The target was the Antitoxin Xre/MbcA/ParS-like toxin-binding domain-containing protein from bacteria.

Target sequence: MSIALKPNPLSDRSRVLSTAVVEAARRLGLGSTDLNAIIGTSQPSASRLLNGKYFIPEGSKTWELSAHFIRLYRSVSSLVGGNDELARSWLKSGNQAFDNRHPLEVVKRVDGLLHVCEYLDAHRARV

Starting nanobody, numbered sequentially rather than by an antibody scheme: EVQLVESGGRLVRTGGSLRLSCAASGFTSPPGLMGWFRQAPGKEREVVAAILSRIGLNWHADSVKGRFTISRDNAKNTVYLQMNSLKPEDTAVYYCAAGETQNVDEEAIDYWGQGTQVTVSS

Folding the sequences together gives this model.
Amino acid sequence: MSIALKPNPLSDRSRVLSTAVVEAARRLGLGSTDLNAIIGTSQPSASRLLNGKYFIPEGSKTWELSAHFIRLYRSVSSLVGGNDELARSWLKSGNQAFDNRHPLEVVKRVDGLLHVCEYLDAHRARV
Amino acid sequence: EVQLVESGGRLVRTGGSLRLSCAASGFTSPPGLMGWFRQAPGKEREVVAAILSRIGLNWHADSVKGRFTISRDNAKNTVYLQMNSLKPEDTAVYYCAAGETQNVDEEAIDYWGQGTQVTVSS
């Protein structure tokens, strides 16, 4: 909360994105161990982020990966009608499109994260 | 015209097994969801299991996970529900369901079968 007393556009954008990341992680049932691998940060930083004690710097690599992570959440949530249990089950189930790997493991690499986002977007467009 | 025809419901003893079949016809392309719902006397209809083809998930409700298995034969356009370790609480009319969304809410289902009765005796 200390940065709330120093308003500026960069700080506001970091807070907004960080809040969205925390909400997506909570909805998907992800802890700091999985989250840090997806957004390219350390486990202690991911833990602080989840507890509201860290904000992702605008323009960082973590910021770029976080934007894709939020896209991932919004895509799968839209496909399953906001059903978090279906989204969590999907993350943790083998999927033929990813060589029977779990989407959760695939998205821990940058190329995998982007690929899964593209996969989900293609299936949303078919609806 | 789309039709879903269930079969296989009958009386079985507690601990027994049963396989339900749903033959689908009239689809111009495979539906994005096929699944099973059930309705026990005096209760609301609830989802049991679904194949969510667009996201690649075979999903089972917690109440049946480990006992029931949904599967599909694309060549026959048929969906099955293998039901093992049956309990009296599984007594219900079982309905085949199909839709285009990846959502298991009853309101999102486009087509329903007529239902098949499963009765589990003690």

All structures and binding outcomes here were predicted by computation, and none was tested experimentally.

## Mutant 1: L57H

Leu57, in the binder's CDR2, rested against the target's Ser89 and Trp90. L57H was predicted to be neutral, so the starting design remained the reference, the best design so far. His57 kept both contacts and added a hydrogen bond to Ser89, which may only have repaid the cost of taking a polar group out of water.

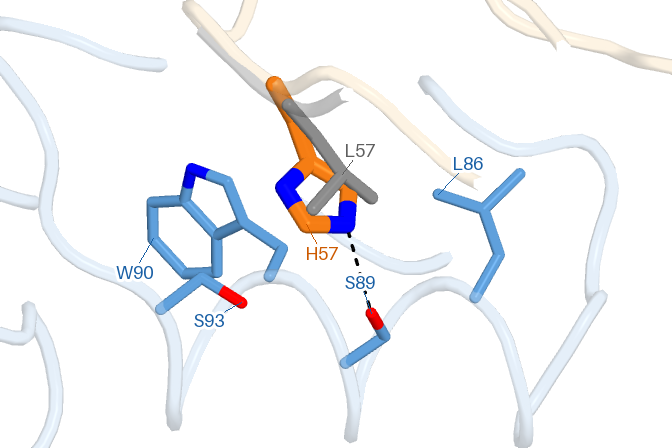
L57H, with the old side chain in gray, the new one in orange, and target residues Leu86, Ser89, Trp90 and Ser93 in blue. The close-ups each come from a single predicted structure, whose polar contacts are dashed; some don't hold up in repeat predictions, and the text doesn't count them.

## Mutant 2: L57H/E100R/V104I

L57H returned with two CDR3 edits, E100R and V104I. Glu100 had no lasting target contact, while Val104 lay against the target's Leu86. Predicted binding was improved, and this mutant became the reference.

His57 behaved as before, Arg100 found no steady partner, and Ile104 stayed on Leu86. The backbone hydrogen bond to target Tyr119 passed from binder Arg54 to Ile55, and binder Gln102 traded packing against target Leu79 for a side-chain bond to its backbone. Since L57H alone was neutral, the gain probably involved the larger side chain at 104 or the charge reversal at 100.

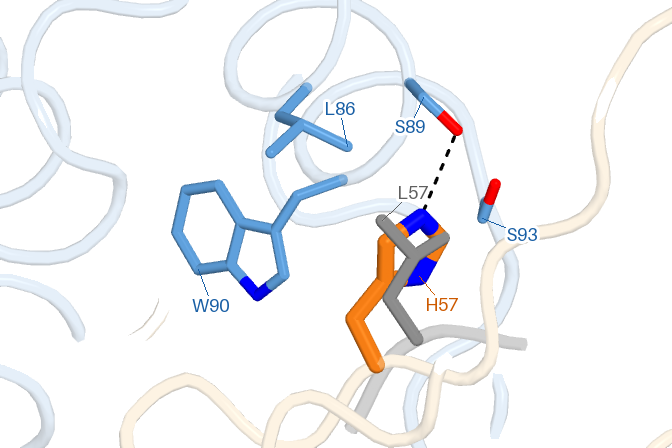
L57H beside target residues Leu86, Ser89, Trp90 and Ser93.

## Mutant 3: G56N/T101I

The binder's Gly56 only grazed target Trp90, Asn95 and Tyr119, and its Thr101 had no stable contact. G56N/T101I scored above the reference and replaced it.

Asn56 hydrogen-bonded to Asn95 through both backbone and side chain, while Ile101 brushed target Gly81. The binder also gained packing from Trp59 to target Glu85 and a hydrogen bond from Asn103 to target Asn83. The pairing of asparagine amides was a plausible cause, although neither edit was tried alone.

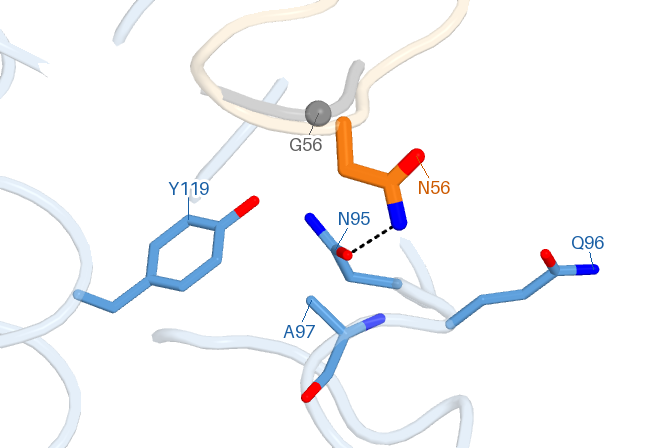
G56N with target residues Asn95, Gln96, Ala97 and Tyr119.

## Mutant 4: R54S/I55Y

Binder Arg54 lightly touched target Leu79, Tyr119, His123 and Arg126. Its neighbor Ile55 packed against target Leu79 and Trp90, and its backbone bonded to Trp90 and Asn95. R54S/I55Y was predicted to be strongly deleterious. No reliable complex emerged; tyrosine may have been too bulky for the isoleucine's site, but losing Arg54 could also have mattered.

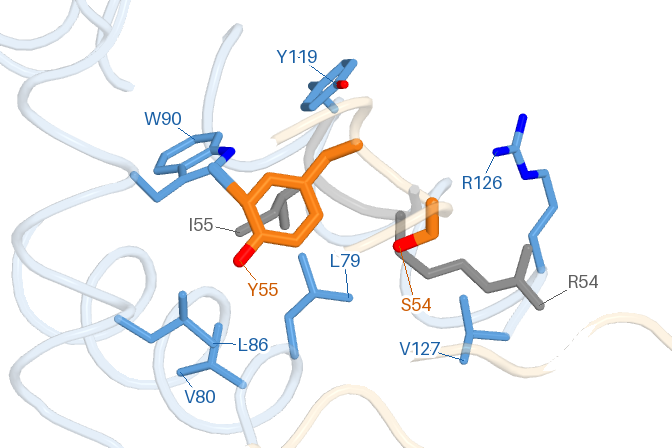
R54S/I55Y among target residues including Leu79, Trp90, Tyr119 and Arg126.

## Mutant 5: R54Y/G99E

R54Y/G99E replaced the lightly engaged Arg54 and the binder's Gly99, a CDR3 residue without persistent target contact. The mutant scored far below the reference. It could not be placed confidently on the target, so no contacts were available to explain the loss.

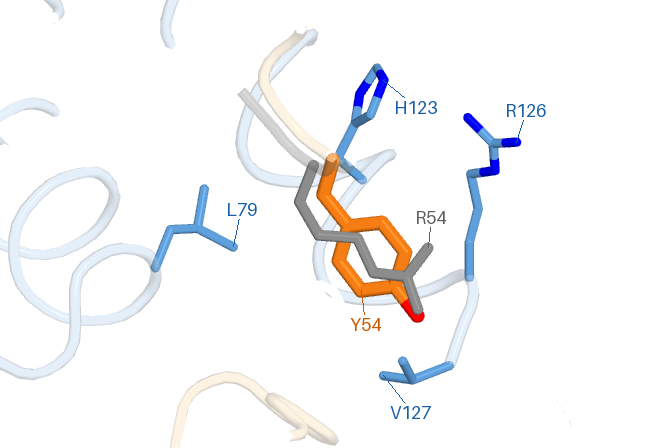
R54Y near target residues Leu79, His123, Arg126 and Val127.

## Mutant 6: R54G/G99D

At the same two positions, R54G removed the side chain near target His123 and Arg126, and G99D introduced a shorter acid. Predicted binding was greatly reduced. The pose was again uncertain, and this comparison alone could not separate the two edits.

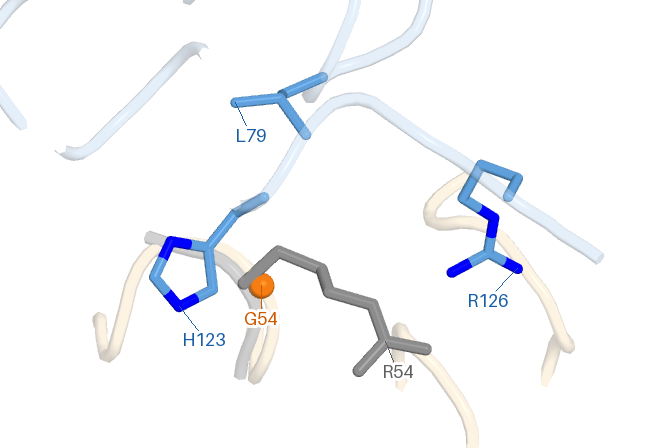
R54G, laid onto the earlier design's pose, with target residues Leu79, His123 and Arg126.

## Mutant 7: S29K/I55N/W59R

In the binder, Ser29 of CDR1 had no regular partner, Ile55 sat on target Leu79 and Trp90, and Trp59 covered target Glu85 and Leu86. S29K/I55N/W59R was predicted to be highly deleterious. No dependable pose was found, perhaps because two hydrophobic contact residues had become polar at once.

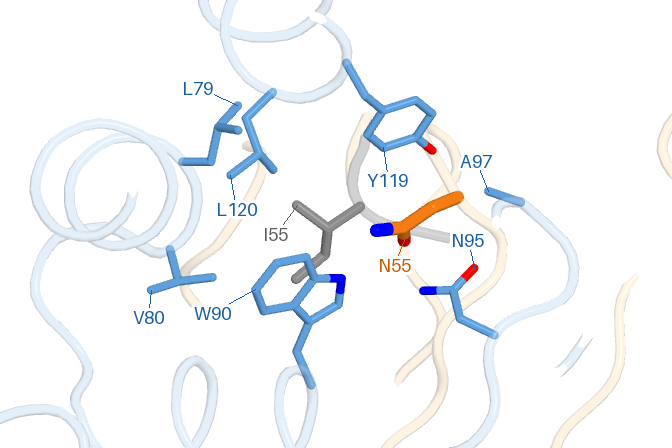
I55N, overlaid on the earlier design's pose, with target residues including Leu79, Trp90, Asn95 and Tyr119.

## Mutant 8: N56Y

N56Y replaced the binder asparagine that bonded to target Asn95. It scored below the reference. Tyr56 kept the backbone bond and packed against target Gln96, Ala97 and Tyr119, but lost the side-chain bond. At this position, a matched polar contact appeared to be worth more than added surface.

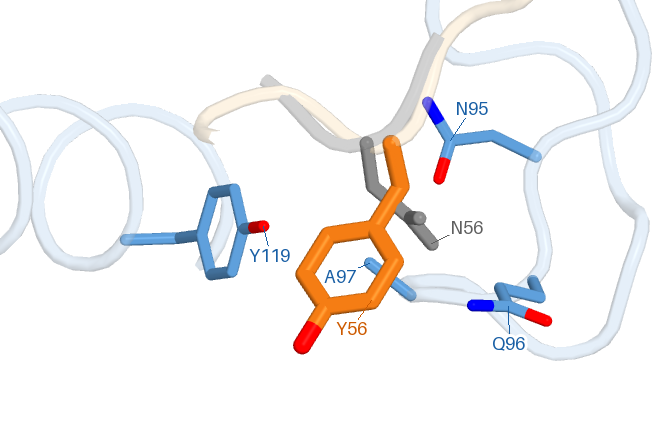
N56Y beside target residues Asn95, Gln96, Ala97 and Tyr119.

## Mutant 9: W59Y/I104F

The binder's Trp59 and Ile104 both leaned on target Leu86, with Trp59 also reaching Glu85. With W59Y/I104F, predicted binding was sharply reduced.

Both new rings still met Leu86. Tyr59 also hydrogen-bonded to Glu85 and touched target Ser89, and binder Asn103 bonded to the backbone of target Gly81. These contacts did not explain the decline, though a poorer fit around Leu86 was possible.

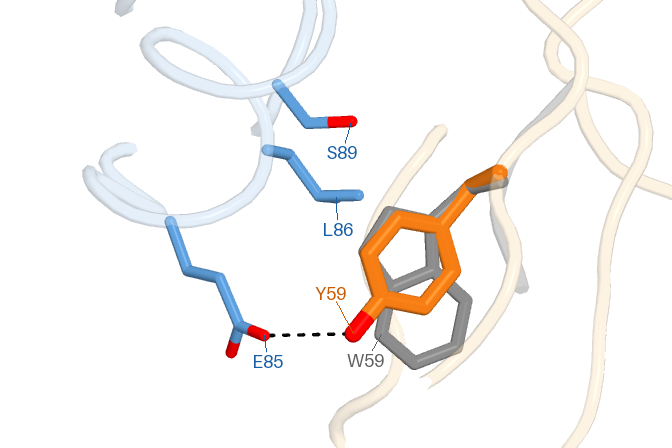
W59Y with target residues Glu85, Leu86 and Ser89.

## Mutant 10: G99D

G99D was now made alone, at the binder glycine that lacked steady target contact. It scored far below the reference and gave no trustworthy pose. Glycine fits tight spaces and unusual backbone angles, so CDR3 may have needed it for its shape, or tolerated negative charge poorly. The acids at 99 could therefore have accounted for mutants 5 and 6, whatever the role of Arg54.

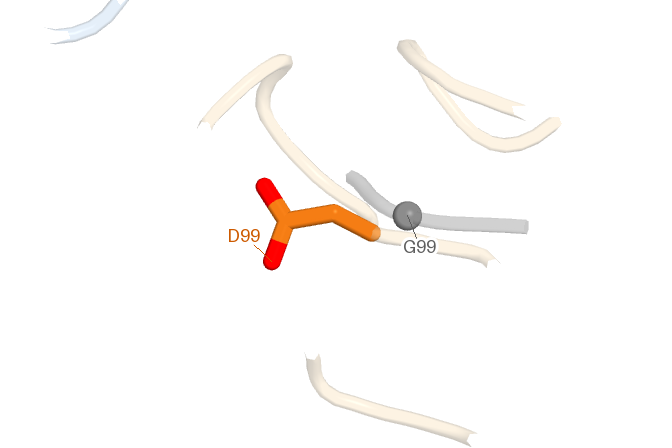
G99D, with no target residue near enough to be drawn.

## Mutant 11: R54N/N103W

Binder Arg54 skimmed the surface around target His123, and binder Asn103 hydrogen-bonded to target Asn83. The pair R54N/N103W was predicted to be severely deleterious. The complex was too uncertain to interpret, leaving both the bulky tryptophan and the missing arginine as possible causes.

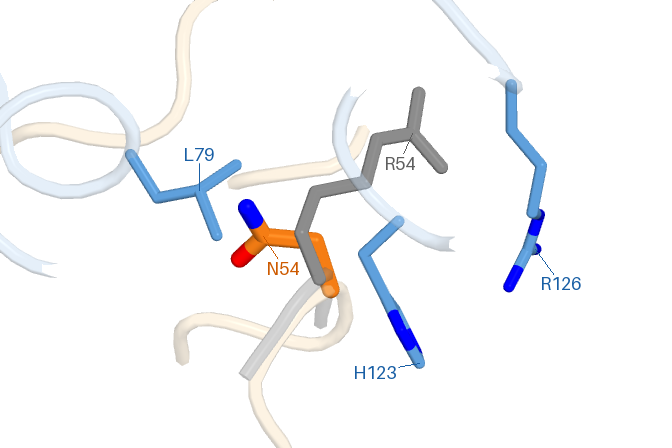
R54N near target residues Leu79, His123 and Arg126.

## Mutant 12: I101R

I101R put a charged side chain where binder Ile101 had just reached target Gly81. Predicted binding was improved, making this the new reference.

Arg101 formed no lasting contact, and the bond from binder Asn103 to target Asn83 disappeared, so the contacts did not account for the gain. Arginine may have suited an exposed position better, or improved the overall charge balance.

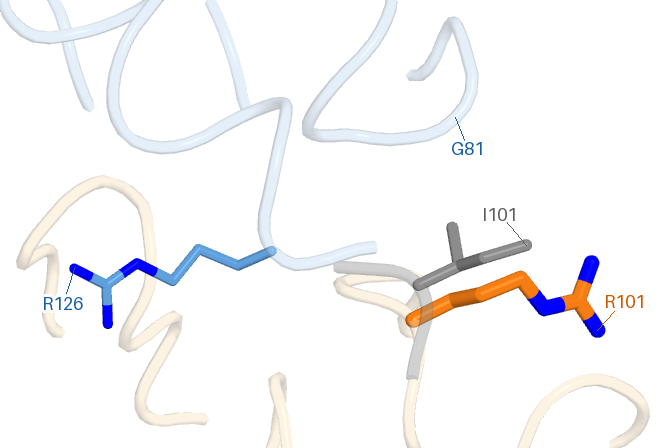
I101R with target residues Gly81 and Arg126.

## Mutant 13: L52I/Q102Y

The binder's Leu52 packed against target Leu86, and its Gln102 bonded to the backbone of target Leu79. L52I/Q102Y scored far below the reference, with no convincing pose. Isoleucine branches closer to the backbone and tyrosine lacks glutamine's amide, so either edit might have disturbed the fit.

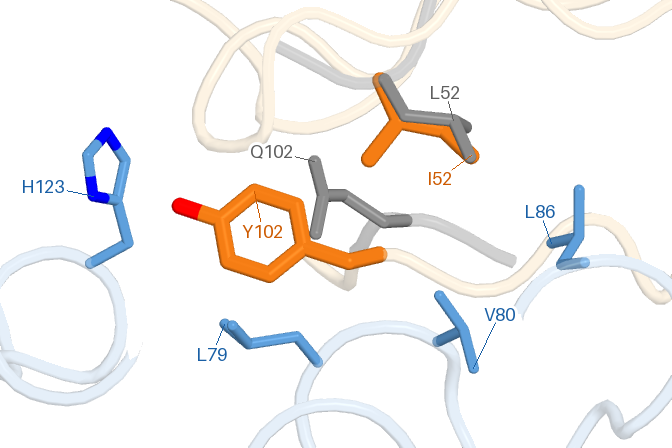
L52I/Q102Y among target residues Leu79, Val80, Leu86 and His123.

## Mutant 14: L52I/R54N/I55W

L52I/R54N/I55W altered three CDR2 residues: Leu52 on target Leu86, Ile55 on target Leu79 and Trp90, and Arg54, which now packed against target Leu79, His123 and Arg126. Predicted binding was much reduced, and the binder's placement became unreliable. Crowding at 55 would agree with mutant 4, but no edit was isolated.

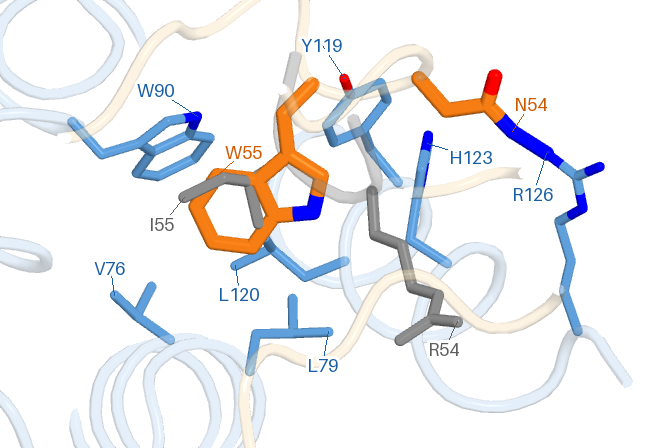
R54N/I55W with target residues including Leu79, Trp90, Tyr119, His123 and Arg126.

## Mutant 15: N56I/W59L

Binder Asn56 bonded to target Asn95, and binder Trp59 lay over target Leu86. N56I/W59L was predicted to be strongly deleterious. No credible pose remained. Loss of the amide probably contributed, as with N56Y, and the smaller leucine may have covered Leu86 less well.

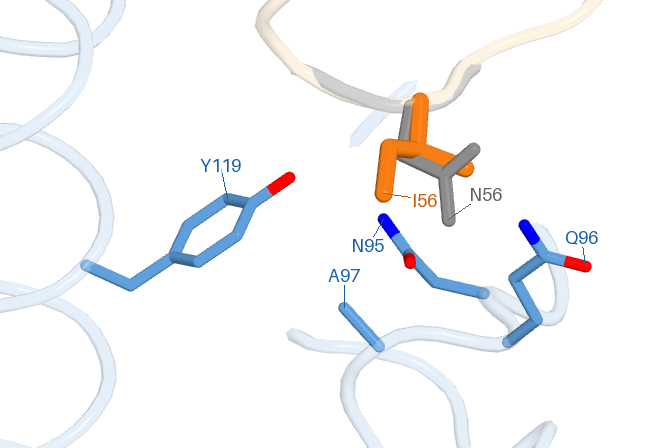
N56I beside target residues Asn95, Gln96, Ala97 and Tyr119.

## The resulting design

Mutant 12 was the best overall, carrying G56N/L57H/E100R/T101R/V104I relative to the start. It scored far above the starting design, and its predicted interface was moderately confident.

Final sequence: EVQLVESGGRLVRTGGSLRLSCAASGFTSPPGLMGWFRQAPGKEREVVAAILSRINHNWHADSVKGRFTISRDNAKNTVYLQMNSLKPEDTAVYYCAAGRRQNIDEEAIDYWGQGTQVTVSS

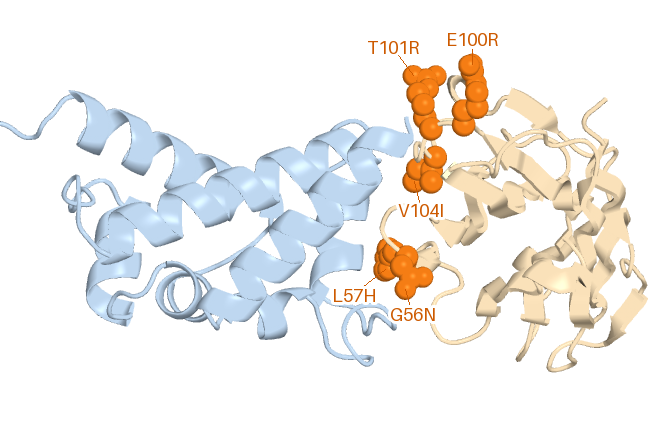
The final complex, with the target in pale blue, the binder in pale orange, and side chains that differ from the start as orange spheres.

The predictions favored a binder with hydrophobic contacts flanked by hydrogen bonds. Its Leu52, Trp59 and Ile104 gathered on target Leu86, Ile55 covered target Leu79 and Trp90, and Arg54 lay along target Leu79, His123 and Arg126. The polar links ran from binder Asn56 to target Asn95, from His57 to target Ser89 and the Trp90 backbone, and from Gln102 to the backbone of target Leu79. Arginines were accommodated at binder positions 100 and 101 without steady contacts.

The predictions most clearly disfavored aspartate in place of binder Gly99 and tyrosine in place of Asn56. Aromatic residues at 55, 102, 103 or 104, asparagine at 55, and replacements of Leu52, Arg54 or Trp59 also fared poorly, although only ever tried in combinations.